Engineer: The landmark of this site is the serine on which bacterial acyl carrier protein normally carries its phosphopantetheine arm. That protein is our target, and the binder is an antibody Fv.

Target: MTNEEIIEKIRTTLAEEFEVDVETIQPDAPLIETLEMDSLDFVDMVVLIEQNFGFTVNGNDFVNIKTFQDFYDFIIEHLDKPNDGMEG

Starting Fv: VH: EVQLVESGGGLVKPGGSLRLSCAASGFTFSSYLMHWVRQTPEKRLEWVATIDHLFFVSYFPDSVKGRFTISRDNAKNSLYLQMNSLRAEDTAVYYCARHYGDYSDYGTHYMDVWGQGTTVTVSS VL: DIVMTQTPLSLSVTPGQPASISCKSSQRLESVFGLDRLNWYLQKPGQSPQLLIYYASNRYSGVPDRFSGSGSGTDFTLKISRVEAEDVGVYYCMQRRRRPYTFGGGTKVEIK

Here is the predicted structure of the unmutated complex.
Amino acid sequence: MTNEEIIEKIRTTLAEEFEVDVETIQPDAPLIETLEMDSLDFVDMVVLIEQNFGFTVNGNDFVNIKTFQDFYDFIIEHLDKPNDGMEG
Amino acid sequence: EVQLVESGGGLVKPGGSLRLSCAASGFTFSSYLMHWVRQTPEKRLEWVATIDHLFFVSYFPDSVKGRFTISRDNAKNSLYLQMNSLRAEDTAVYYCARHYGDYSDYGTHYMDVWGQGTTVTVSS
Amino acid sequence: DIVMTQTPLSLSVTPGQPASISCKSSQRLESVFGLDRLNWYLQKPGQSPQLLIYYASNRYSGVPDRFSGSGSGTDFTLKISRVEAEDVGVYYCMQRRRRPYTFGGGTKVEIK
């Protein structure tokens, strides 16, 4: 998938999961406020990421993600290094 | 032993205020999202407030939004509910509740531990 | 708001007989990855609610295997295969798919 295809997949998946207008999901928009997330929604996002992108994340990896662009960068970086956890 | 103990309930007139407290013990309080849930005299359960443990964002249903405030003091292992502009419909037993979440257990989370409750009666 | 409708309102059960409780939601409770955000609670007389089932079908730790949850989407069922005296109380379903989180009206289970 191209990076543009990855970003659009993320946008549509988040809009469906959190039932928000996809147009509110803009690169510089704040992730938590836009989706009205709490800390347990990150727990749910581990499953979302693994099912859609095939890599496993640690909940601590999300601490520095503030905007949707931060989230896209995180996903794209991990797709370039799918076994960052060293265990398969 | 994991334990939650609510206090601060009582009788108050409509328009009054109360502050509920919930003392937590037996677990790392700062690692858990917390709720207030109330049970009406008709035995209906109603979610009242949530405060998370990472971002300290809080959420409320419309029935109490603007009147109730939730807060926590992790150093004191305590959860609070400030209730203002109380109405007869707020009469209930108020429970605090812990919400378990574990990233390593494949996104599993649930509200598992409830306190014994504290009774709030709003009556003329 | 998601309305949760429980039936029946009450059950009177001979000890050792099965019981079945229905919970229907006004909207679908599954996330995009298929997990139904539906929990079951039991409130025994004089006690606070206790968790029985999470994600529609998973038993919470220490819950006897005579309790089972099933269903998906909008239709959910809690079954007790052989009702015991300690199972008396009010059973509630709860959704956590969308705020405000909402409970069913409760189903009272008694022994006759």

How should I read the results?

Analyst: Every structure, and every gain, loss or lack of change in binding, is a computational estimate rather than a measurement. H: and L: mark the binder's heavy and light chains, each numbered sequentially. Target residues, like that serine, Ser39, have no prefix.

Engineer: What happens with H:His99 to Thr and L:Arg96 to His?

Analyst: This mutant is predicted to weaken binding relative to the start. Both original residues rest against Leu40, and L:Arg96 forms salt bridges with Asp38 and Asp44. Losing a positive charge beside those acids may matter, but the mutant cannot be placed reliably, so its contacts are unknown.

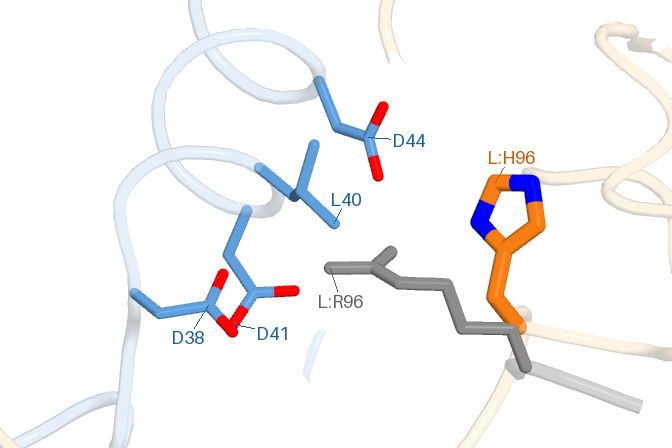
L:Arg96 to His near Asp38, Leu40 and Asp44, with the old side chain gray, the new one orange and target residues blue. Dashes in these pictures mark polar contacts in a single prediction; the text follows the consensus of the predictions, so the two can differ.

Engineer: And H:Asp52 to Leu, H:His53 to Thr and L:Phe33 to His?

Analyst: That set is predicted to weaken binding greatly. H:Asp52 and H:His53 hydrogen-bond to Ser39, while L:Phe33 covers Asp44, Val47 and Leu48. A leucine side chain cannot hydrogen-bond and histidine is more polar than phenylalanine, but no dependable structure shows which matters.

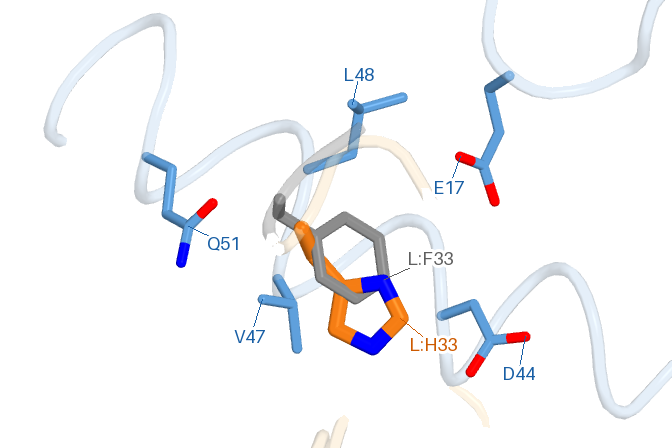
L:Phe33 to His, overlaid on the earlier pose, near Asp44, Val47 and Leu48.

Engineer: What about H:Tyr103 to Gly with L:Arg96 to Lys?

Analyst: The pair is predicted to weaken binding. The tyrosine bonds to the Ser39 backbone and lies against Phe42, Val43, Val46 and Gly59, whereas glycine holds no stable contact. Lysine keeps arginine's charge but loses its salt bridges, suggesting that charge alone is insufficient there.

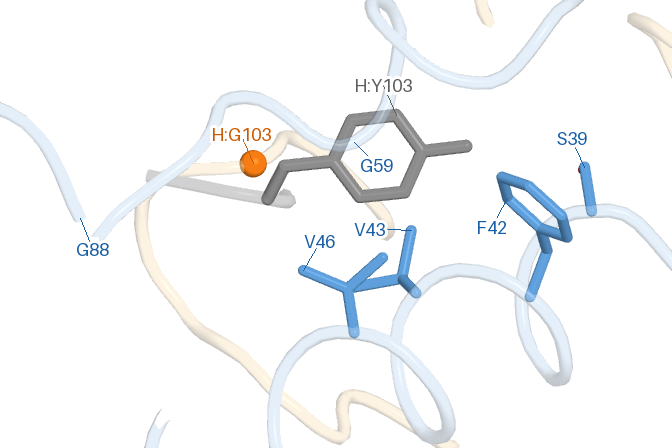
H:Tyr103 to Gly beside Ser39, Phe42, Val43 and Val46.

Engineer: How do H:Gly107 to Ile and L:Arg98 to Phe fare?

Analyst: They are predicted to weaken binding. Isoleucine only grazes Val43. Phenylalanine still meets Glu19, but arginine's salt bridge there and its hydrogen bond to the Glu17 backbone disappear. This acidic edge probably prefers a positive partner.

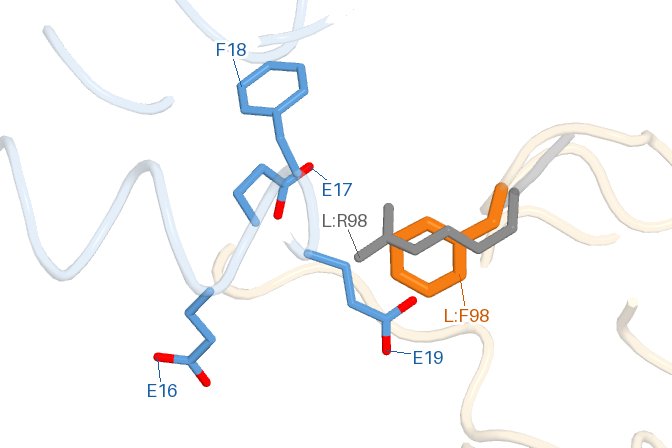
L:Arg98 to Phe beside Glu17 and Glu19.

Engineer: Suppose we take L:Arg96 to Glu, L:Arg97 to Gln and L:Arg99 to His?

Analyst: This is predicted to weaken binding sharply. Among them, these CDR-L3 arginines pair with Glu17, Asp38 and Asp44. The mutant's placement is uncertain, but removing positive charges and adding a negative one plausibly suits this acidic surface poorly.

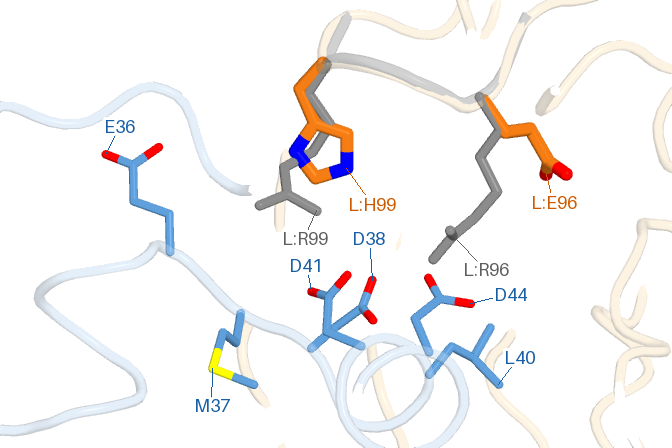
L:Arg96 to Glu and L:Arg99 to His, overlaid on the earlier pose, near Glu36, Asp38 and Asp44.

Engineer: What about H:Gly101 to Leu with L:Phe33 to Ser?

Analyst: This mutant is predicted to strengthen binding and replaces the start as the running best. Where glycine only brushes Leu40, leucine settles against Val43. Serine gives up the ring's packing on Asp44, Val47 and Leu48, but its backbone bonds to Gln51, and L:Val32 now reaches Leu48. Either replacement could be responsible.

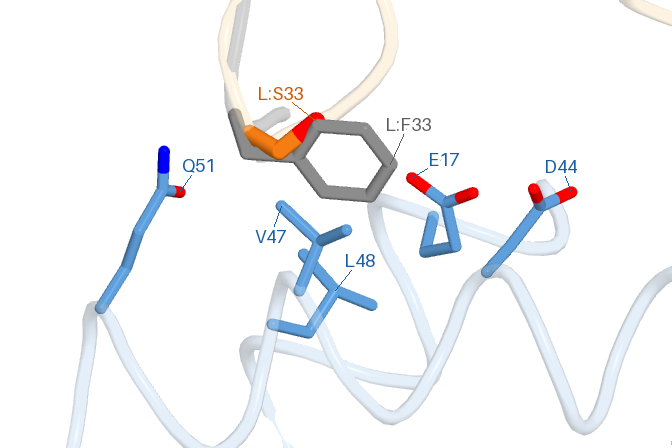
L:Phe33 to Ser near Val47, Leu48 and Gln51.

Engineer: From there, what do H:Thr50 to Glu, L:Val32 to Met and L:Tyr55 to Asp do?

Analyst: They are predicted to weaken binding. Methionine reaches further than valine, to Phe18, Asp44 and Met45, but H:Glu50 puts a negative charge beside Asp38, and L:Asp55 loses the tyrosine's faint touch on Asp44. Repulsion may outweigh the added packing.

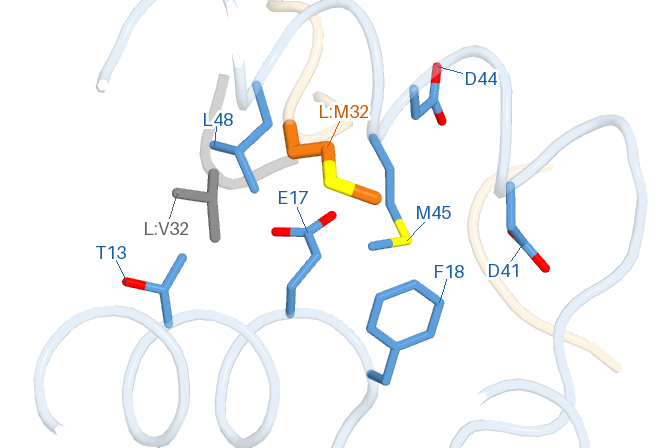
L:Val32 to Met among Glu17, Phe18, Met45 and Leu48.

Engineer: And H:Phe55 to Tyr, H:His99 to Phe and H:Tyr106 to His?

Analyst: The combination is predicted to weaken binding severely. In the running best, H:Phe55 nestles against Ile32, Asp38, Ser39 and Phe42, H:His99 meets Leu40, and H:Tyr106 skims Val46 and Val47. With no trustworthy pose for the mutant, the cause stays open.

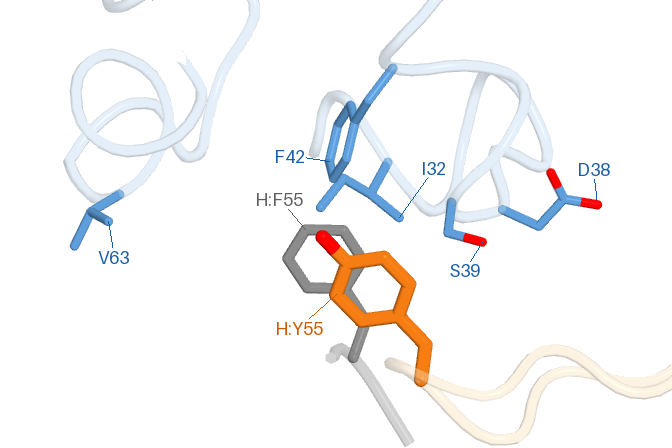
H:Phe55 to Tyr beside Ile32, Ser39 and Phe42.

Engineer: How about H:His53 to Pro with H:Leu54 to Phe?

Analyst: Together they are predicted to strengthen binding, and both join the running best. The old hydrogen bond and packing at Ser39 fade to glancing contact, so local contacts don't explain the gain. Elsewhere, H:Leu101 gains Leu40 and H:His109 packs against Asp44, though L:Ser33 releases Gln51. Proline might help by stiffening the loop.

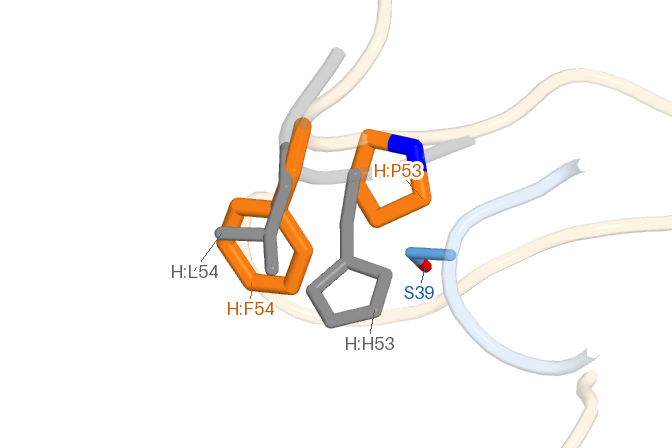
H:His53 to Pro and H:Leu54 to Phe beside Ser39.

Engineer: What comes of L:Val32 to Pro and L:Arg37 to Tyr?

Analyst: This pair is predicted to weaken binding. Proline keeps contact with Glu17 and Leu48, but loses Glu16 and the backbone hydrogen bond to Glu17, consistent with its lack of an amide hydrogen. Tyrosine touches Asp44 without arginine's salt bridge.

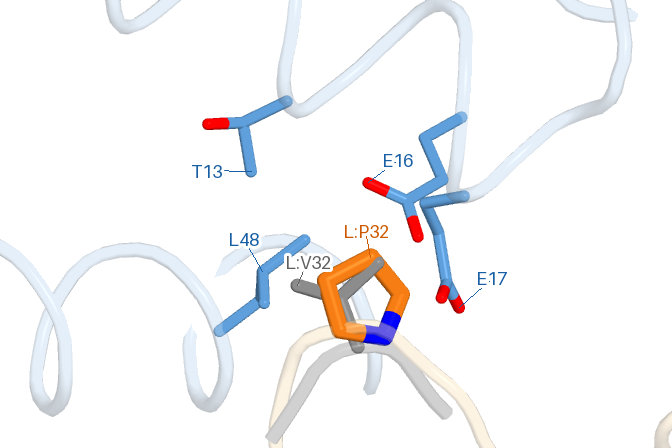
L:Val32 to Pro near Glu16, Glu17 and Leu48.

Engineer: And L:Ser31 to Ala alongside L:Val32 to Pro?

Analyst: That too is predicted to weaken binding. Alanine trades a faint contact with Glu17 for one with Asp44. Proline adds Asp44, Val47 and a backbone bond to Gln51, but this position and L:Arg97 both lose hydrogen bonds to Glu17, which may offset those gains.

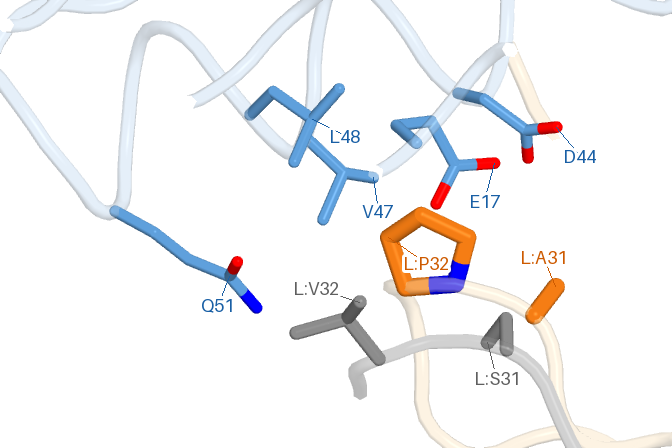
L:Val32 to Pro and L:Ser31 to Ala near Glu17, Asp44 and Gln51, with the old binder overlaid on the new pose.

Engineer: What if H:Phe56 to Gly accompanies L:Val32 to Pro and L:Arg37 to Tyr?

Analyst: The mutant is predicted to weaken binding. Neither residue at H:56 engages the target steadily, and the light chain replacements again forfeit the Glu17 hydrogen bond and the Asp44 salt bridge.

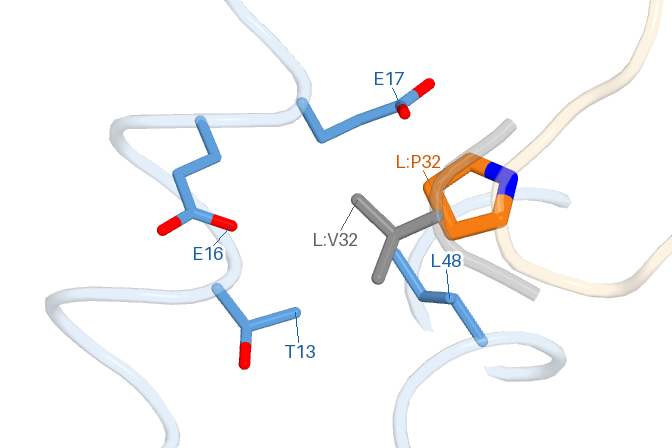
L:Val32 to Pro beside Thr13, Glu16, Glu17 and Leu48.

Engineer: How do H:Tyr106 to Val and H:His109 to Met compare?

Analyst: They are predicted to weaken binding. Valine keeps Val47, methionine keeps Leu40, and both add Val43. However, histidine's packing and hydrogen bond with Asp44 vanish, and the extra nonpolar contact apparently doesn't compensate.

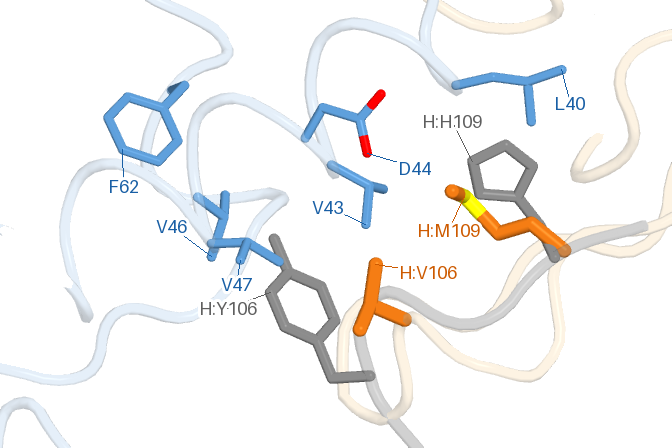
H:His109 to Met and H:Tyr106 to Val near Leu40, Val43, Asp44 and Val47.

Engineer: What about H:Phe54 to Leu with L:Arg96 to His?

Analyst: This is predicted to weaken binding. Either residue at H:54 only skims Ser39, while histidine loses arginine's salt bridge to Asp44 and finds no lasting partner. That loss looks the likelier cause, though it isn't isolated.

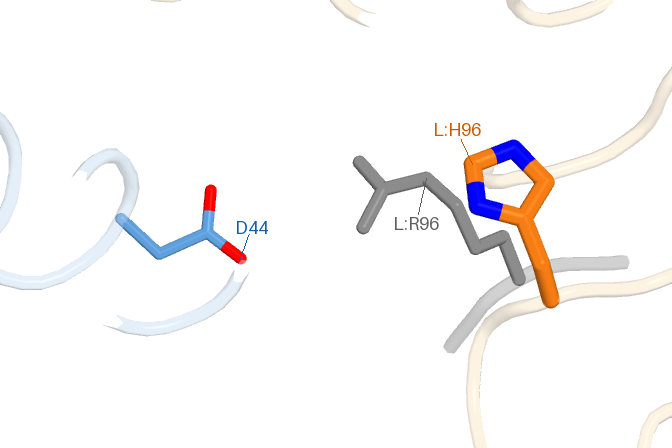
L:Arg96 to His beside Asp44.

Engineer: And L:Val32 to Pro, L:Arg37 to Tyr and L:Arg96 to Tyr?

Analyst: The trio is predicted to strengthen binding and becomes the running best. Proline lies against Glu17, Asp44, Val47 and Leu48, and the backbone bond here switches from Glu17 to Gln51. The replaced arginines' salt bridges to Asp44 go, as does the H:His109 hydrogen bond, but L:Tyr37 now bonds to that acid.

The first two replacements alone fall short on the same background, so L:Tyr96 makes the difference in this setting. Since it merely brushes Leu40, it probably acts indirectly, perhaps by helping CDR-L1 settle on the helix.

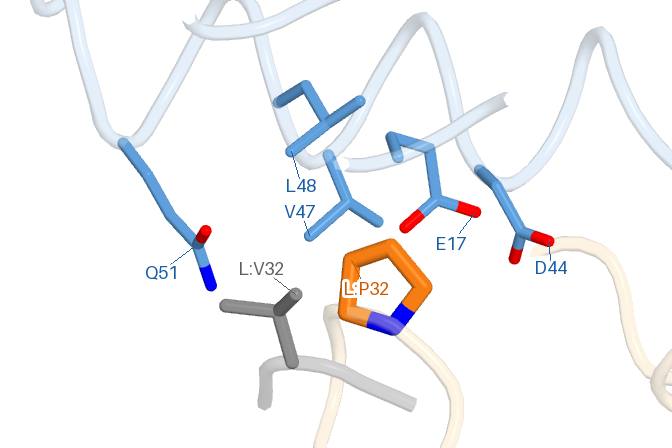
L:Val32 to Pro near Asp44, Val47, Leu48 and Gln51, with the old binder overlaid on the new pose.

Engineer: From there, what of H:Gly107 to Phe, L:Glu30 to Leu and L:Ser33 to Asp?

Analyst: They are predicted to weaken binding greatly. Phenylalanine firms up a faint contact with Val43, and L:30 stays uninvolved. Aspartate keeps serine's contact with Val47 but brings negative charge near Asp44, which L:Tyr37 lets go. Repulsion is a plausible cause.

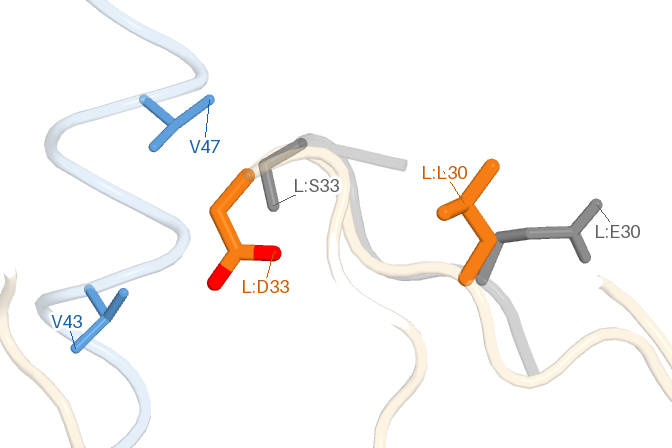
L:Ser33 to Asp and L:Glu30 to Leu, shown with Val43 and Val47.

Engineer: What happens with H:Val57 to His and L:Tyr96 to Leu?

Analyst: By a wide margin, this mutant is predicted to weaken binding. Valine lightly touches Ile32 and Met37, whereas histidine leans on Glu33. Nearby, H:Tyr59 loses its Glu36 backbone bond and Met37 packing, while leucine at L:96 loses the light touch on Leu40. Either replacement could be the cause.

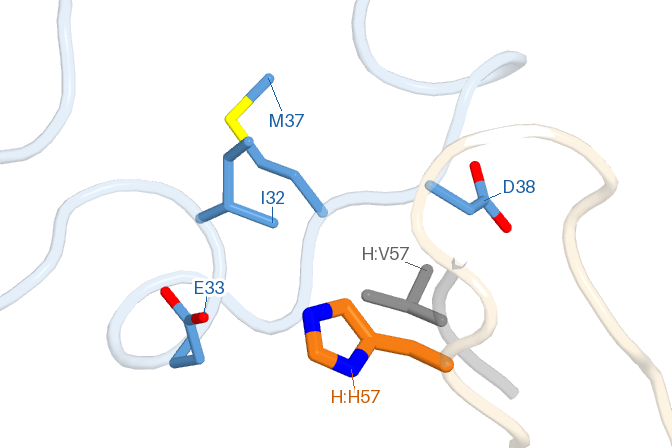
H:Val57 to His near Ile32, Glu33 and Met37.

Engineer: And H:Leu33 to Arg, H:Phe55 to Gln and H:Gly107 to Met?

Analyst: These are predicted to weaken binding sharply. Arginine retains leucine's packing on Asp38 and Leu40 and adds a salt bridge to Asp38. But glutamine abandons the ring's patch of Ile32, Met37, Asp38 and Phe42, and methionine finds no steady partner. H:His99 also leaves Leu40. The lost packing seems to outweigh the new charge pair.

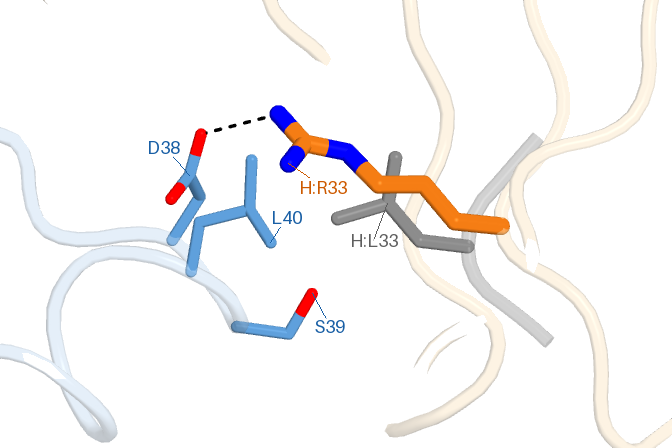
H:Leu33 to Arg beside Asp38, Ser39 and Leu40.

Engineer: Which design is best overall?

Analyst: The one carrying H:His53 to Pro, H:Leu54 to Phe, H:Gly101 to Leu, L:Val32 to Pro, L:Phe33 to Ser, L:Arg37 to Tyr and L:Arg96 to Tyr. Together these are predicted to strengthen binding greatly over the start, with a confidently modelled interface.

Final Fv: VH: EVQLVESGGGLVKPGGSLRLSCAASGFTFSSYLMHWVRQTPEKRLEWVATIDPFFFVSYFPDSVKGRFTISRDNAKNSLYLQMNSLRAEDTAVYYCARHYLDYSDYGTHYMDVWGQGTTVTVSS VL: DIVMTQTPLSLSVTPGQPASISCKSSQRLESPSGLDYLNWYLQKPGQSPQLLIYYASNRYSGVPDRFSGSGSGTDFTLKISRVEAEDVGVYYCMQYRRRPYTFGGGTKVEIK

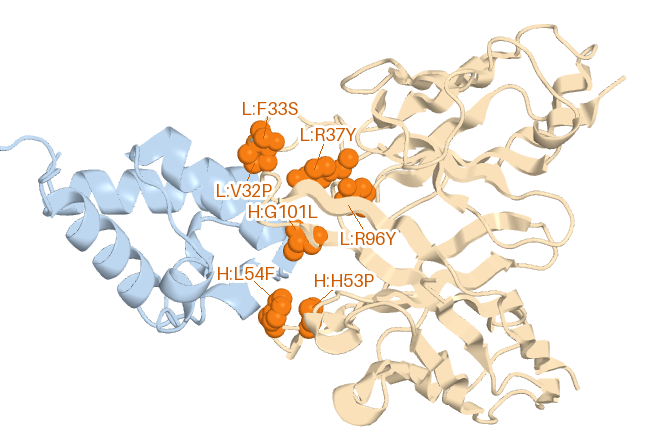
The whole final complex, with the target pale blue, the binder pale orange and side chains that differ from the start as orange spheres.

Engineer: So what does this target want from a binder?

Analyst: The predictions favor covering its nonpolar patches and meeting its acidic rim with arginines. For packing, they favor an aromatic H:Phe55 against Ile32, Met37 and Phe42, with H:Leu33, H:His99 and H:His109 around Leu40. H:Asp52 hydrogen-bonds to Ser39, and H:Tyr59 to the Glu36 and Met37 backbone. L:Arg97 pairs with Glu17, L:Arg98 with Glu19, and L:Arg99 with Asp38 and Asp41.

Around Asp44, neutral residues can serve: compact L:Pro32 and L:Ser33 on the helix, with L:Tyr37 as a hydrogen-bond partner. That proline and tyrosine come out ahead only when L:Tyr96 accompanies them.

The warnings rest on combined replacements, but the predictions disfavor adding acids near Asp38 or Asp44, removing the rim arginines, and making H:Phe55 more polar.